The starting design is a 73-residue minibinder for a DUF1643 domain-containing protein from unclassified Gammaproteobacteria. Everything said here about structure and binding comes from computation rather than measurement.

Target sequence: MEYQTQKARFSRCRKFRYTLERSWKTGNGTVLFVGLNPSTADHHEDDPTIRRCVRFARDWGFNKLIVANLFAYRATYPEELLNAQEPVGSQNDIWIQRSYRSAQLAVACWGNHGSHIDRSTHIRQQLPRLHYLKMNHSGQPAHPLFLRATATPLLWH

Starting binder: MSTDEKVDAVLERYKENFEPLFKGASFSYILFYMLEAVGDELGIELSDERKERAREFLREVFIENGMEDEINQ

Computed backbone of the complex, before any changes:
């Protein structure tokens, strides 16, 4: 995939990634995805979750993607996140709100562990027009990795 | 169909779309979200035996695609 822009915003200690951005030539507008926590992706390389979100964003007609997370703590795998002290990151809520204000569509996709430290409840209160692609039996919005490419956003009431 | 057969069927369907999942991802990352997806699709909480069944399935997919060294990442 050839991008026009590739950006990531890290904490100074680099233990936290607040946002990841991708843009391309076709389409119009910005979509925000809010996941659980960042993987190892940086401003130069995509992981499978980012590639899936880019595909959704392109298919829906957007030209820019922002990825933020309930927890900014960078972890190789999610168990590491659940054991981390202070996994949210001090600037994370600020970056989530900035990203939300710039986006024409915001999609929650953080999976079943979004309830960790009541994060899903907190973020839902701050972002009044969140959408989801699929609601899990847990009441948390599904992670995008195994969703069908035809999934479409639904307003989370 | 038995529950084990239902789990296998979901895993086979995921395998059909598996190529994007190989690049830039660890085995444990993919497994974590695969288990969540399978359990939710079937409306069940996966037993440890069924989680291990899914783990072995994913291991075989990684080996088939020359990614054996990444299984312990």
């Amino acid at each position: 995939m050839e991008y026009q822009t590739q950006k990531a915003r890290f904490s100074r200690c680099r233990k936290f990634r607040y946002t990841l951005e991708r843009s391309w030539k076709t389409g119009n507008g910005t979509v925000l995805f809010v996941g659980l926590n960042p993987s190892t992706a940086d401003h130069h390389e995509d992981d499978p979750t980012i590639r899936r979100c880019v595909r959704f964003a392109r298919d829906w007609g957007f030209n820019k993607l922002i990825v933020a997370n309930l927890f900014a703590y960078r972890a190789t795998y999610p168990e590491e996140l659940l054991n981390a002290q202070e996994p949210v990151g001090s600037q994370n809520d600020i970056w989530i709100q900035r990203s939300y204000r710039s986006a024409q569509l915001a999609v929650a996709c953080w999976g079943n562990h979004g309830s960790h430290i009541d994060r899903s409840t907190h973020i839902r209160q701050q972002l009044p027009r969140l959408h989801y692609l699929k609601m899990n039996h847990s009441g948390q919005p599904a992670h995008p990795l195994f969703l069908r490419a035809t999934a479409t956003p639904l307003l989370w009431h | 169909m038995s529950t084990d057969e239902k789990v296998d069927a979901v895993l086979e369907r995921y395998k059909e779309n598996f190529e994007p999942l190989f690049k830039g991802a660890s085995f444990s990352y993919i497994l974590f979200y695969m288990l969540e997806a399978v359990g939710d699709e079937l409306g069940i909480e996966l037993s440890d035996e069924r989680k291990e069944r899914a783990r072995e399935f994913l291991r075989e997919v990684f080996i088939e695609n020359g990614m054996e060294d990444e299984i312990n990442q």

The binder's second helix runs along the target. Its Y33, M34 and A37 lie against target F146, as does Y14 from the first helix, while its D40 meets target K134, N136 and H137. The loop between these helices lies beside target P48 and R51. All mutations are in the binder.

Does binding survive R13S with K23V intact? R13, in the first helix, sits near the like charge of target R148, and the backbone of loop residue K23 hydrogen-bonds to target R51.

Prediction: Yes, about intact, and the starting design stays. S13 has no steady contact, so removing the like charge brings no evident benefit. V23 keeps the backbone bond, which needs no particular side chain.

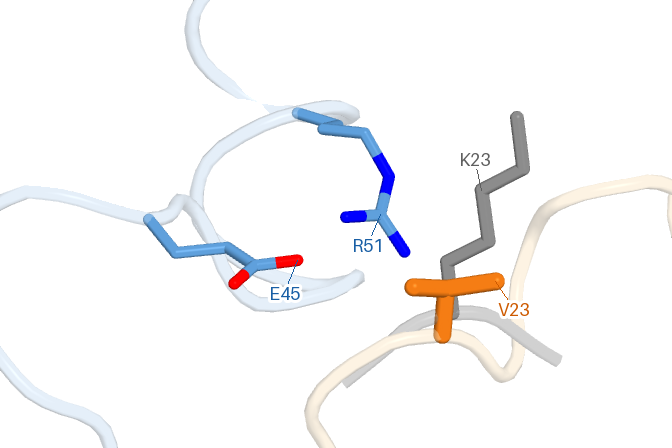
Binder mutation K23V near target E45 and R51, with the old side chain gray, the new one orange and target residues blue. Throughout, dashed lines are the polar contacts of just the one model drawn; the description keeps to bonds found in a majority of the models.

Do S26Q and E36F bring about stronger binding? S26, in the loop, grazes target T76. E36, in the second helix, rests against target G111 and N112 and hydrogen-bonds to the N112 backbone.

Prediction: No, binding weakens, and both are dropped. The pose shifts, Q26 makes no steady contact, and F36 touches N112 without bonding to it. Phenylalanine's inability to hydrogen-bond is a plausible cause, though neither mutation is tested alone.

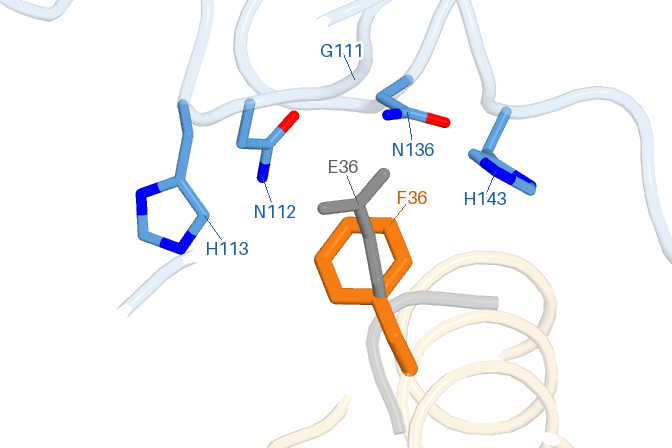
E36F with target G111, N112, H113, N136 and H143.

What is the expected effect of A37G, at a helix position touching target F146?

Prediction: Essentially none, and alanine stays. Both G37 and binder Y33 lose contact with F146, suggesting that the remaining cover on this ring suffices.

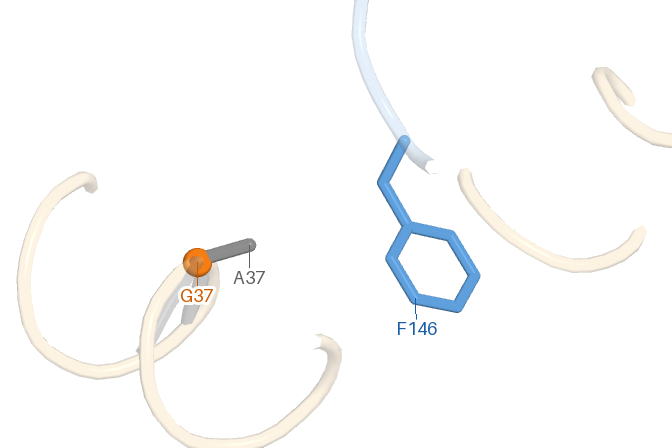
A37G beside target F146.

What happens to affinity when L21D and A25G enter the loop? L21 lies against target P48 and L145, and A25 against P48.

Prediction: Affinity rises, and this mutant becomes the best design so far. D21 forms a salt bridge and a backbone hydrogen bond with target R51, while G25 only brushes P48. Binder Y29 trades its bond to target T49 for bonds to N37 and the A75 backbone. An acid suits the nearby arginine, and glycine may let the loop settle, but their contributions cannot be separated.

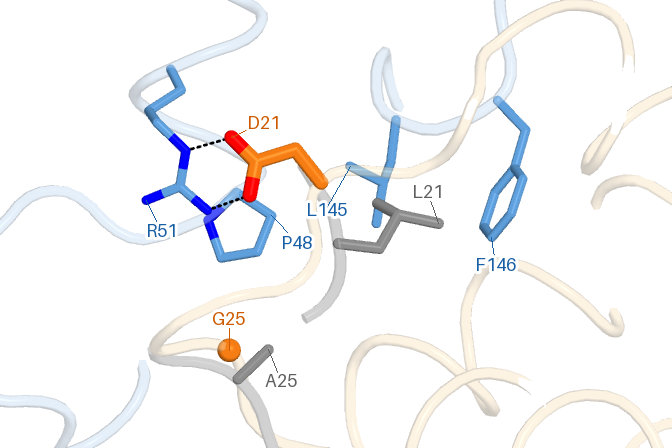
L21D and A25G with target P48, R51, L145 and F146.

Gain, loss or no change from E36K with D40N? E36 bonds to the target's N112 backbone. D40, a helical turn away, forms a salt bridge with target K134, touches N136 and hydrogen-bonds to H137.

Prediction: A large loss, so both acids stay. The binder adopts a different pose, with K36 against target T76 and N40 touching L36 and bonding backbone to backbone with N112 and H113. Reversing one charge and removing the other probably dismantles a polar anchor.

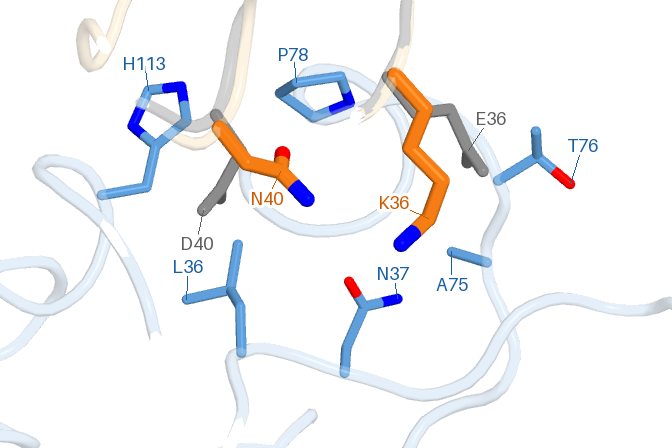
D40N and E36K with target L36, N37, A75, T76, P78 and H113.

Does binding hold up under M34I and D69E? M34 touches target F146, while D69, near the binder's tail, has no steady contact.

Prediction: Yes, it is about the same, and neither is kept. I34 offers F146 another moderately sized nonpolar side chain, and E69 still finds no partner.

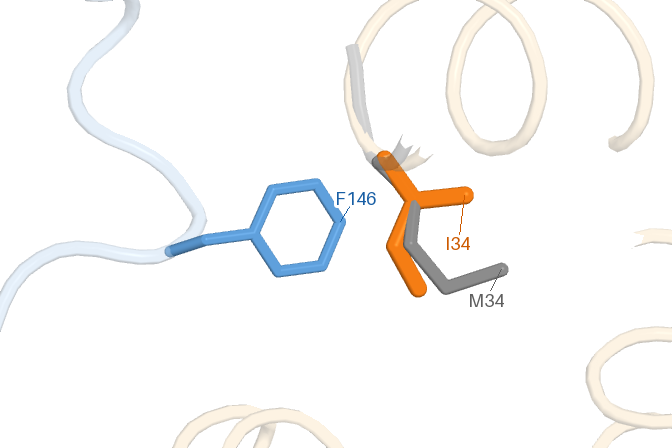
M34I beside target F146.

Does G43A strengthen binding? G43 follows the second helix and grazes target H137.

Prediction: No, binding roughly matches the best design so far, which stands. A43 also only grazes H137, so the added methyl seems to contribute little.

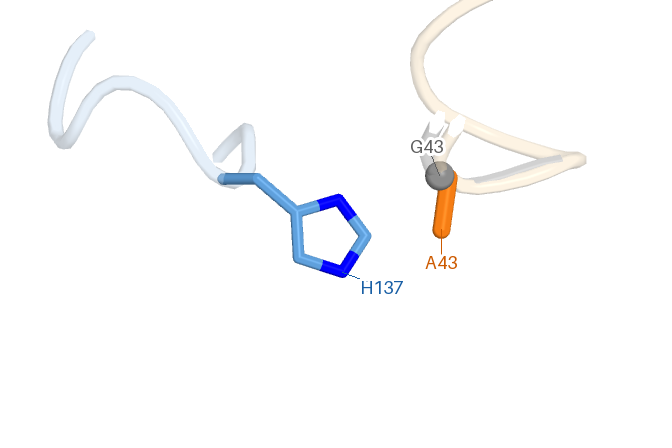
G43A beside target H137.

In short, what should D40Y do to binding? It replaces the aspartate that engages target K134, N136 and H137.

Prediction: It is expected to diminish binding greatly, and is discarded. The mutant cannot be placed reliably on the target, so its contacts are unknown. This single mutation isolates position 40, where a compact, negatively charged hydrogen-bond acceptor appears to be needed.

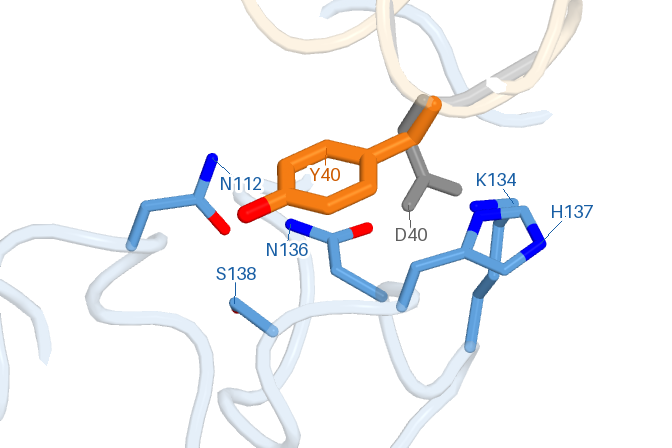
D40Y with target N112, K134, N136, H137 and S138.

How does affinity respond to Y33Q with M34W? In the second helix, Y33 rests against target H143 and M34 against F146.

Prediction: Affinity falls sharply, and neither is kept. Q33 touches H143 and F146, and W34 touches F146, but binder Y29 loses its bonds to target N37 and A75. Removing one ring and adding a larger one next door may unseat the helix.

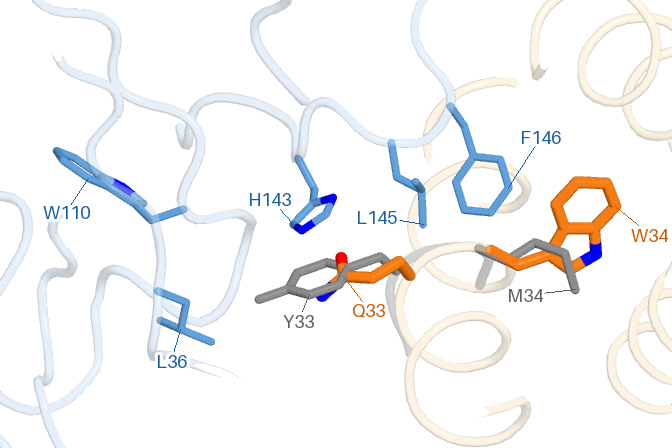
Y33Q and M34W with target L36, W110, H143, L145 and F146.

Gain, loss or no change from M34W with N72S? M34 meets target F146, and N72, in the tail, skims target Y77.

Prediction: A loss, and both are dropped. W34 still touches F146, binder Y33 regains that contact, and S72 has no steady partner. The contacts do not explain the decline, though tryptophan's bulk is a suspect because both mutants carrying it fare worse.

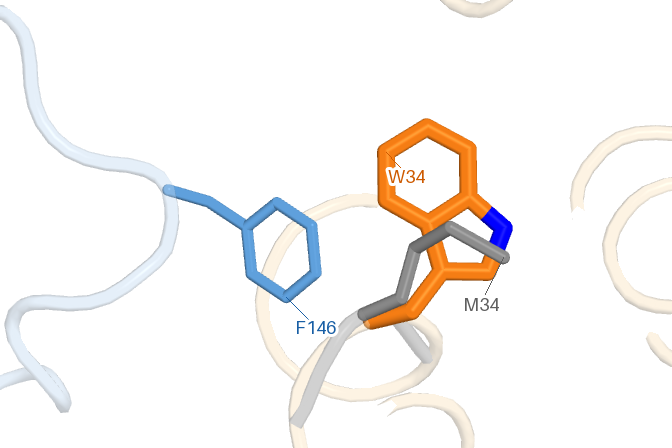
M34W beside target F146.

Does binding survive Y29W? Y29, early in the second helix, lies against target N37, T76, Y77 and P78, and hydrogen-bonds to N37 and the A75 backbone.

Prediction: Yes, about intact, and tyrosine stays. W29 gives up the N37 bond but reaches target L81 and bonds to the A75 and T76 backbones. Either ring with a hydrogen-bond donor seems to suit this site.

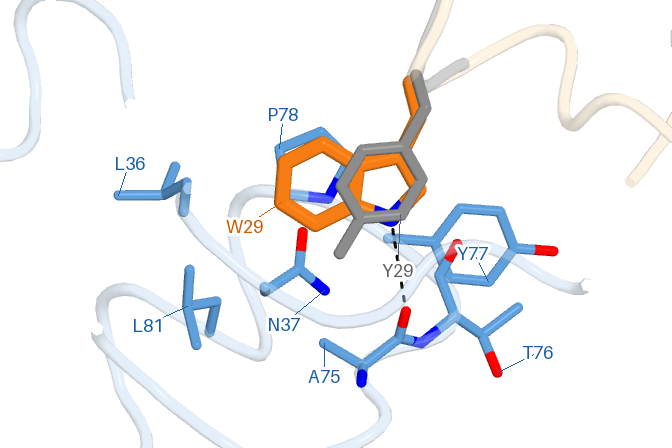
Y29W with target L36, N37, A75, T76, Y77, P78 and L81.

Do F22K and K23R in the loop bring about stronger binding? F22 touches target P48, and the K23 backbone bonds to target R51.

Prediction: No, binding is about level, and neither is kept. K22 has no steady contact. R23 forms a salt bridge with target E45 and bonds to the E45 and D46 backbones, but binder D21 loses its bonds to R51. The gains and losses may cancel.

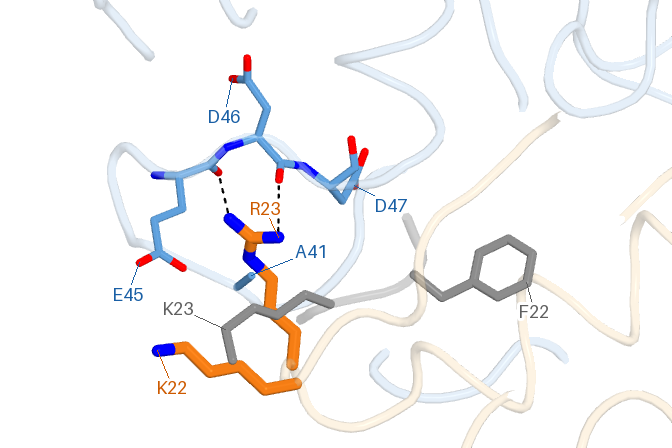
K23R and F22K with target A41, E45, D46 and D47.

What effect is expected from F22I, which replaces the loop ring lying against target P48?

Prediction: It is expected to enhance binding, and joins L21D and A25G in the best design so far. I22 itself only skims target P48 and R51. However, binder N17 gains a bond to the target's F146 backbone, F18 reaches target L145, and D21 rests against R51 while losing that salt bridge. A compact, branched side chain may help its neighbors settle.

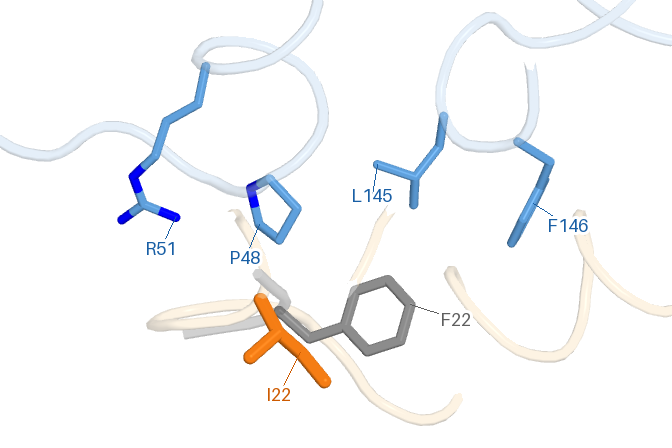
F22I with target P48, R51, L145 and F146.

What happens to affinity with N17E and Y29W? N17, in the first helix, hydrogen-bonds to target R52 and the F146 backbone. Y29 bonds to target N37 and the A75 and Y77 backbones.

Prediction: Affinity holds about steady, and neither is kept. E17 trades its hydrogen bonds for a salt bridge with R52 and contact with target F146 and L147. W29 again bonds to the A75 and T76 backbones. Both look like even exchanges.

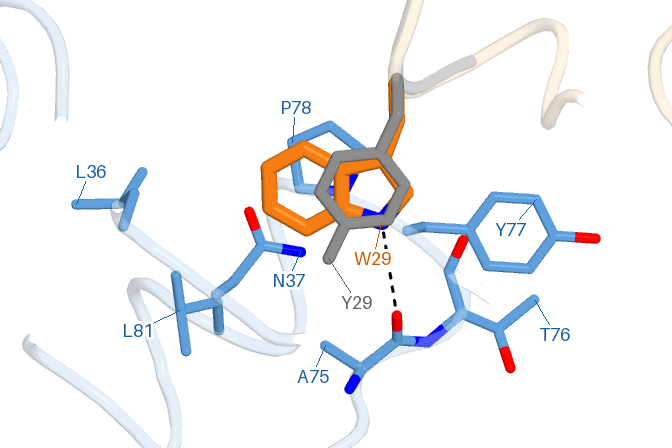
Y29W among target L36, N37, A75, T76, Y77, P78 and L81.

Gain, loss or no change from G24P with Y29F? The backbone of loop residue G24 bonds to target T40, and Y29 bonds to target N37, A75 and Y77.

Prediction: A loss, and both are dropped. P24 loses the T40 bond and only brushes target P48. F29 fits against the same patch but makes no hydrogen bonds. Proline restricts the backbone and lacks its NH, while phenylalanine lacks the hydroxyl, so either could be responsible.

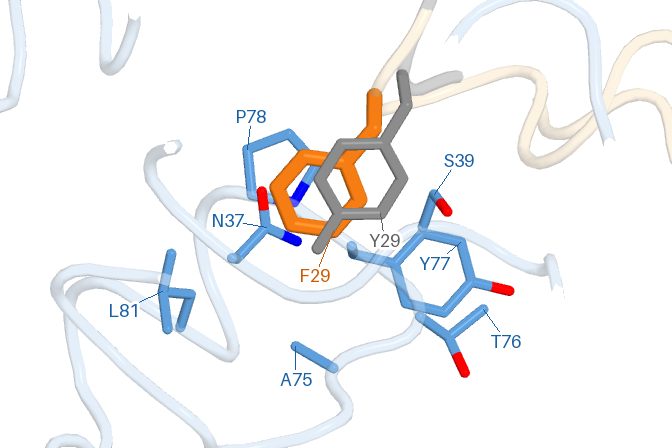
Y29F with target N37, S39, A75, T76, Y77, P78 and L81.

Does binding come through M34Q and N72D intact? M34 touches target F146, and N72 skims target Y77.

Prediction: Yes, about intact, and neither is kept. Q34 maintains the F146 contact, suggesting that size matters more than polarity here. D72 loses the Y77 contact at no evident cost, which adds to the suspicion that tryptophan caused the decline in M34W with N72S.

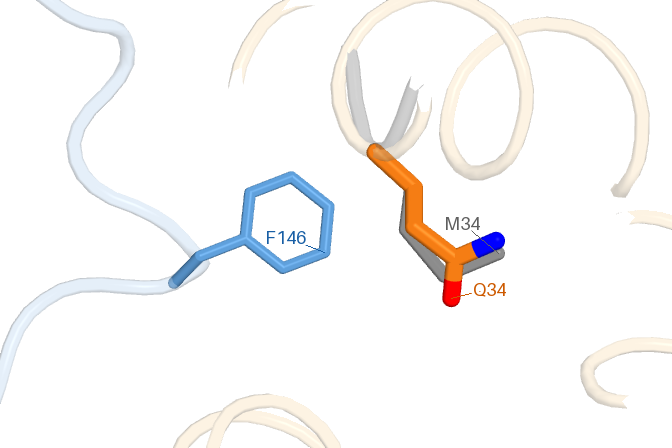
M34Q beside target F146.

The best design overall carries L21D, F22I and A25G. It is predicted to bind far better than the start, with a confidently modelled interface.

Final binder: MSTDEKVDAVLERYKENFEPDIKGGSFSYILFYMLEAVGDELGIELSDERKERAREFLREVFIENGMEDEINQ

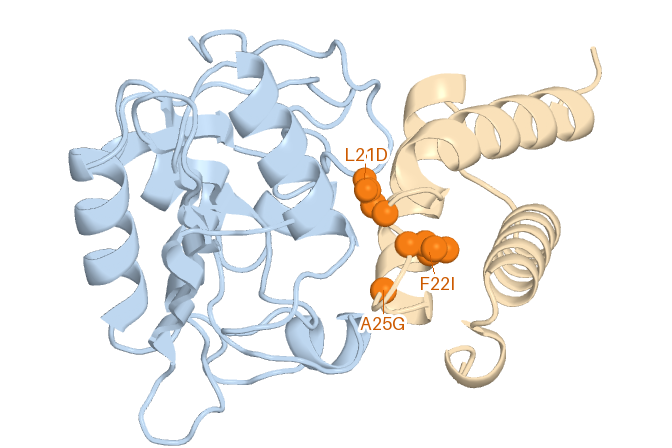
The final complex, with the target pale blue, the binder pale orange and side chains that differ from the start as orange spheres.

The predictions favor a binder anchored by aspartate at 40, facing target K134 and H137, with glutamate at 36 beside the N112 backbone. Position 29 suits a ring that donates a hydrogen bond, either tyrosine or tryptophan. Target L145 and F146 are covered by a largely nonpolar group comprising binder Y14, F18, I30, Y33, M34 and A37, and position 34 accepts methionine, isoleucine or glutamine. In the loop, the favored combination is aspartate at 21, against target R51 and salt-bridged to R55, with isoleucine at 22 and glycine at 24 and 25.

The clearest thing to avoid is tyrosine in place of D40. On the evidence of paired mutations, the predictions also disfavor losing the acid at 36, tryptophan at 34 (especially with glutamine at 33), and proline at 24 together with phenylalanine at 29.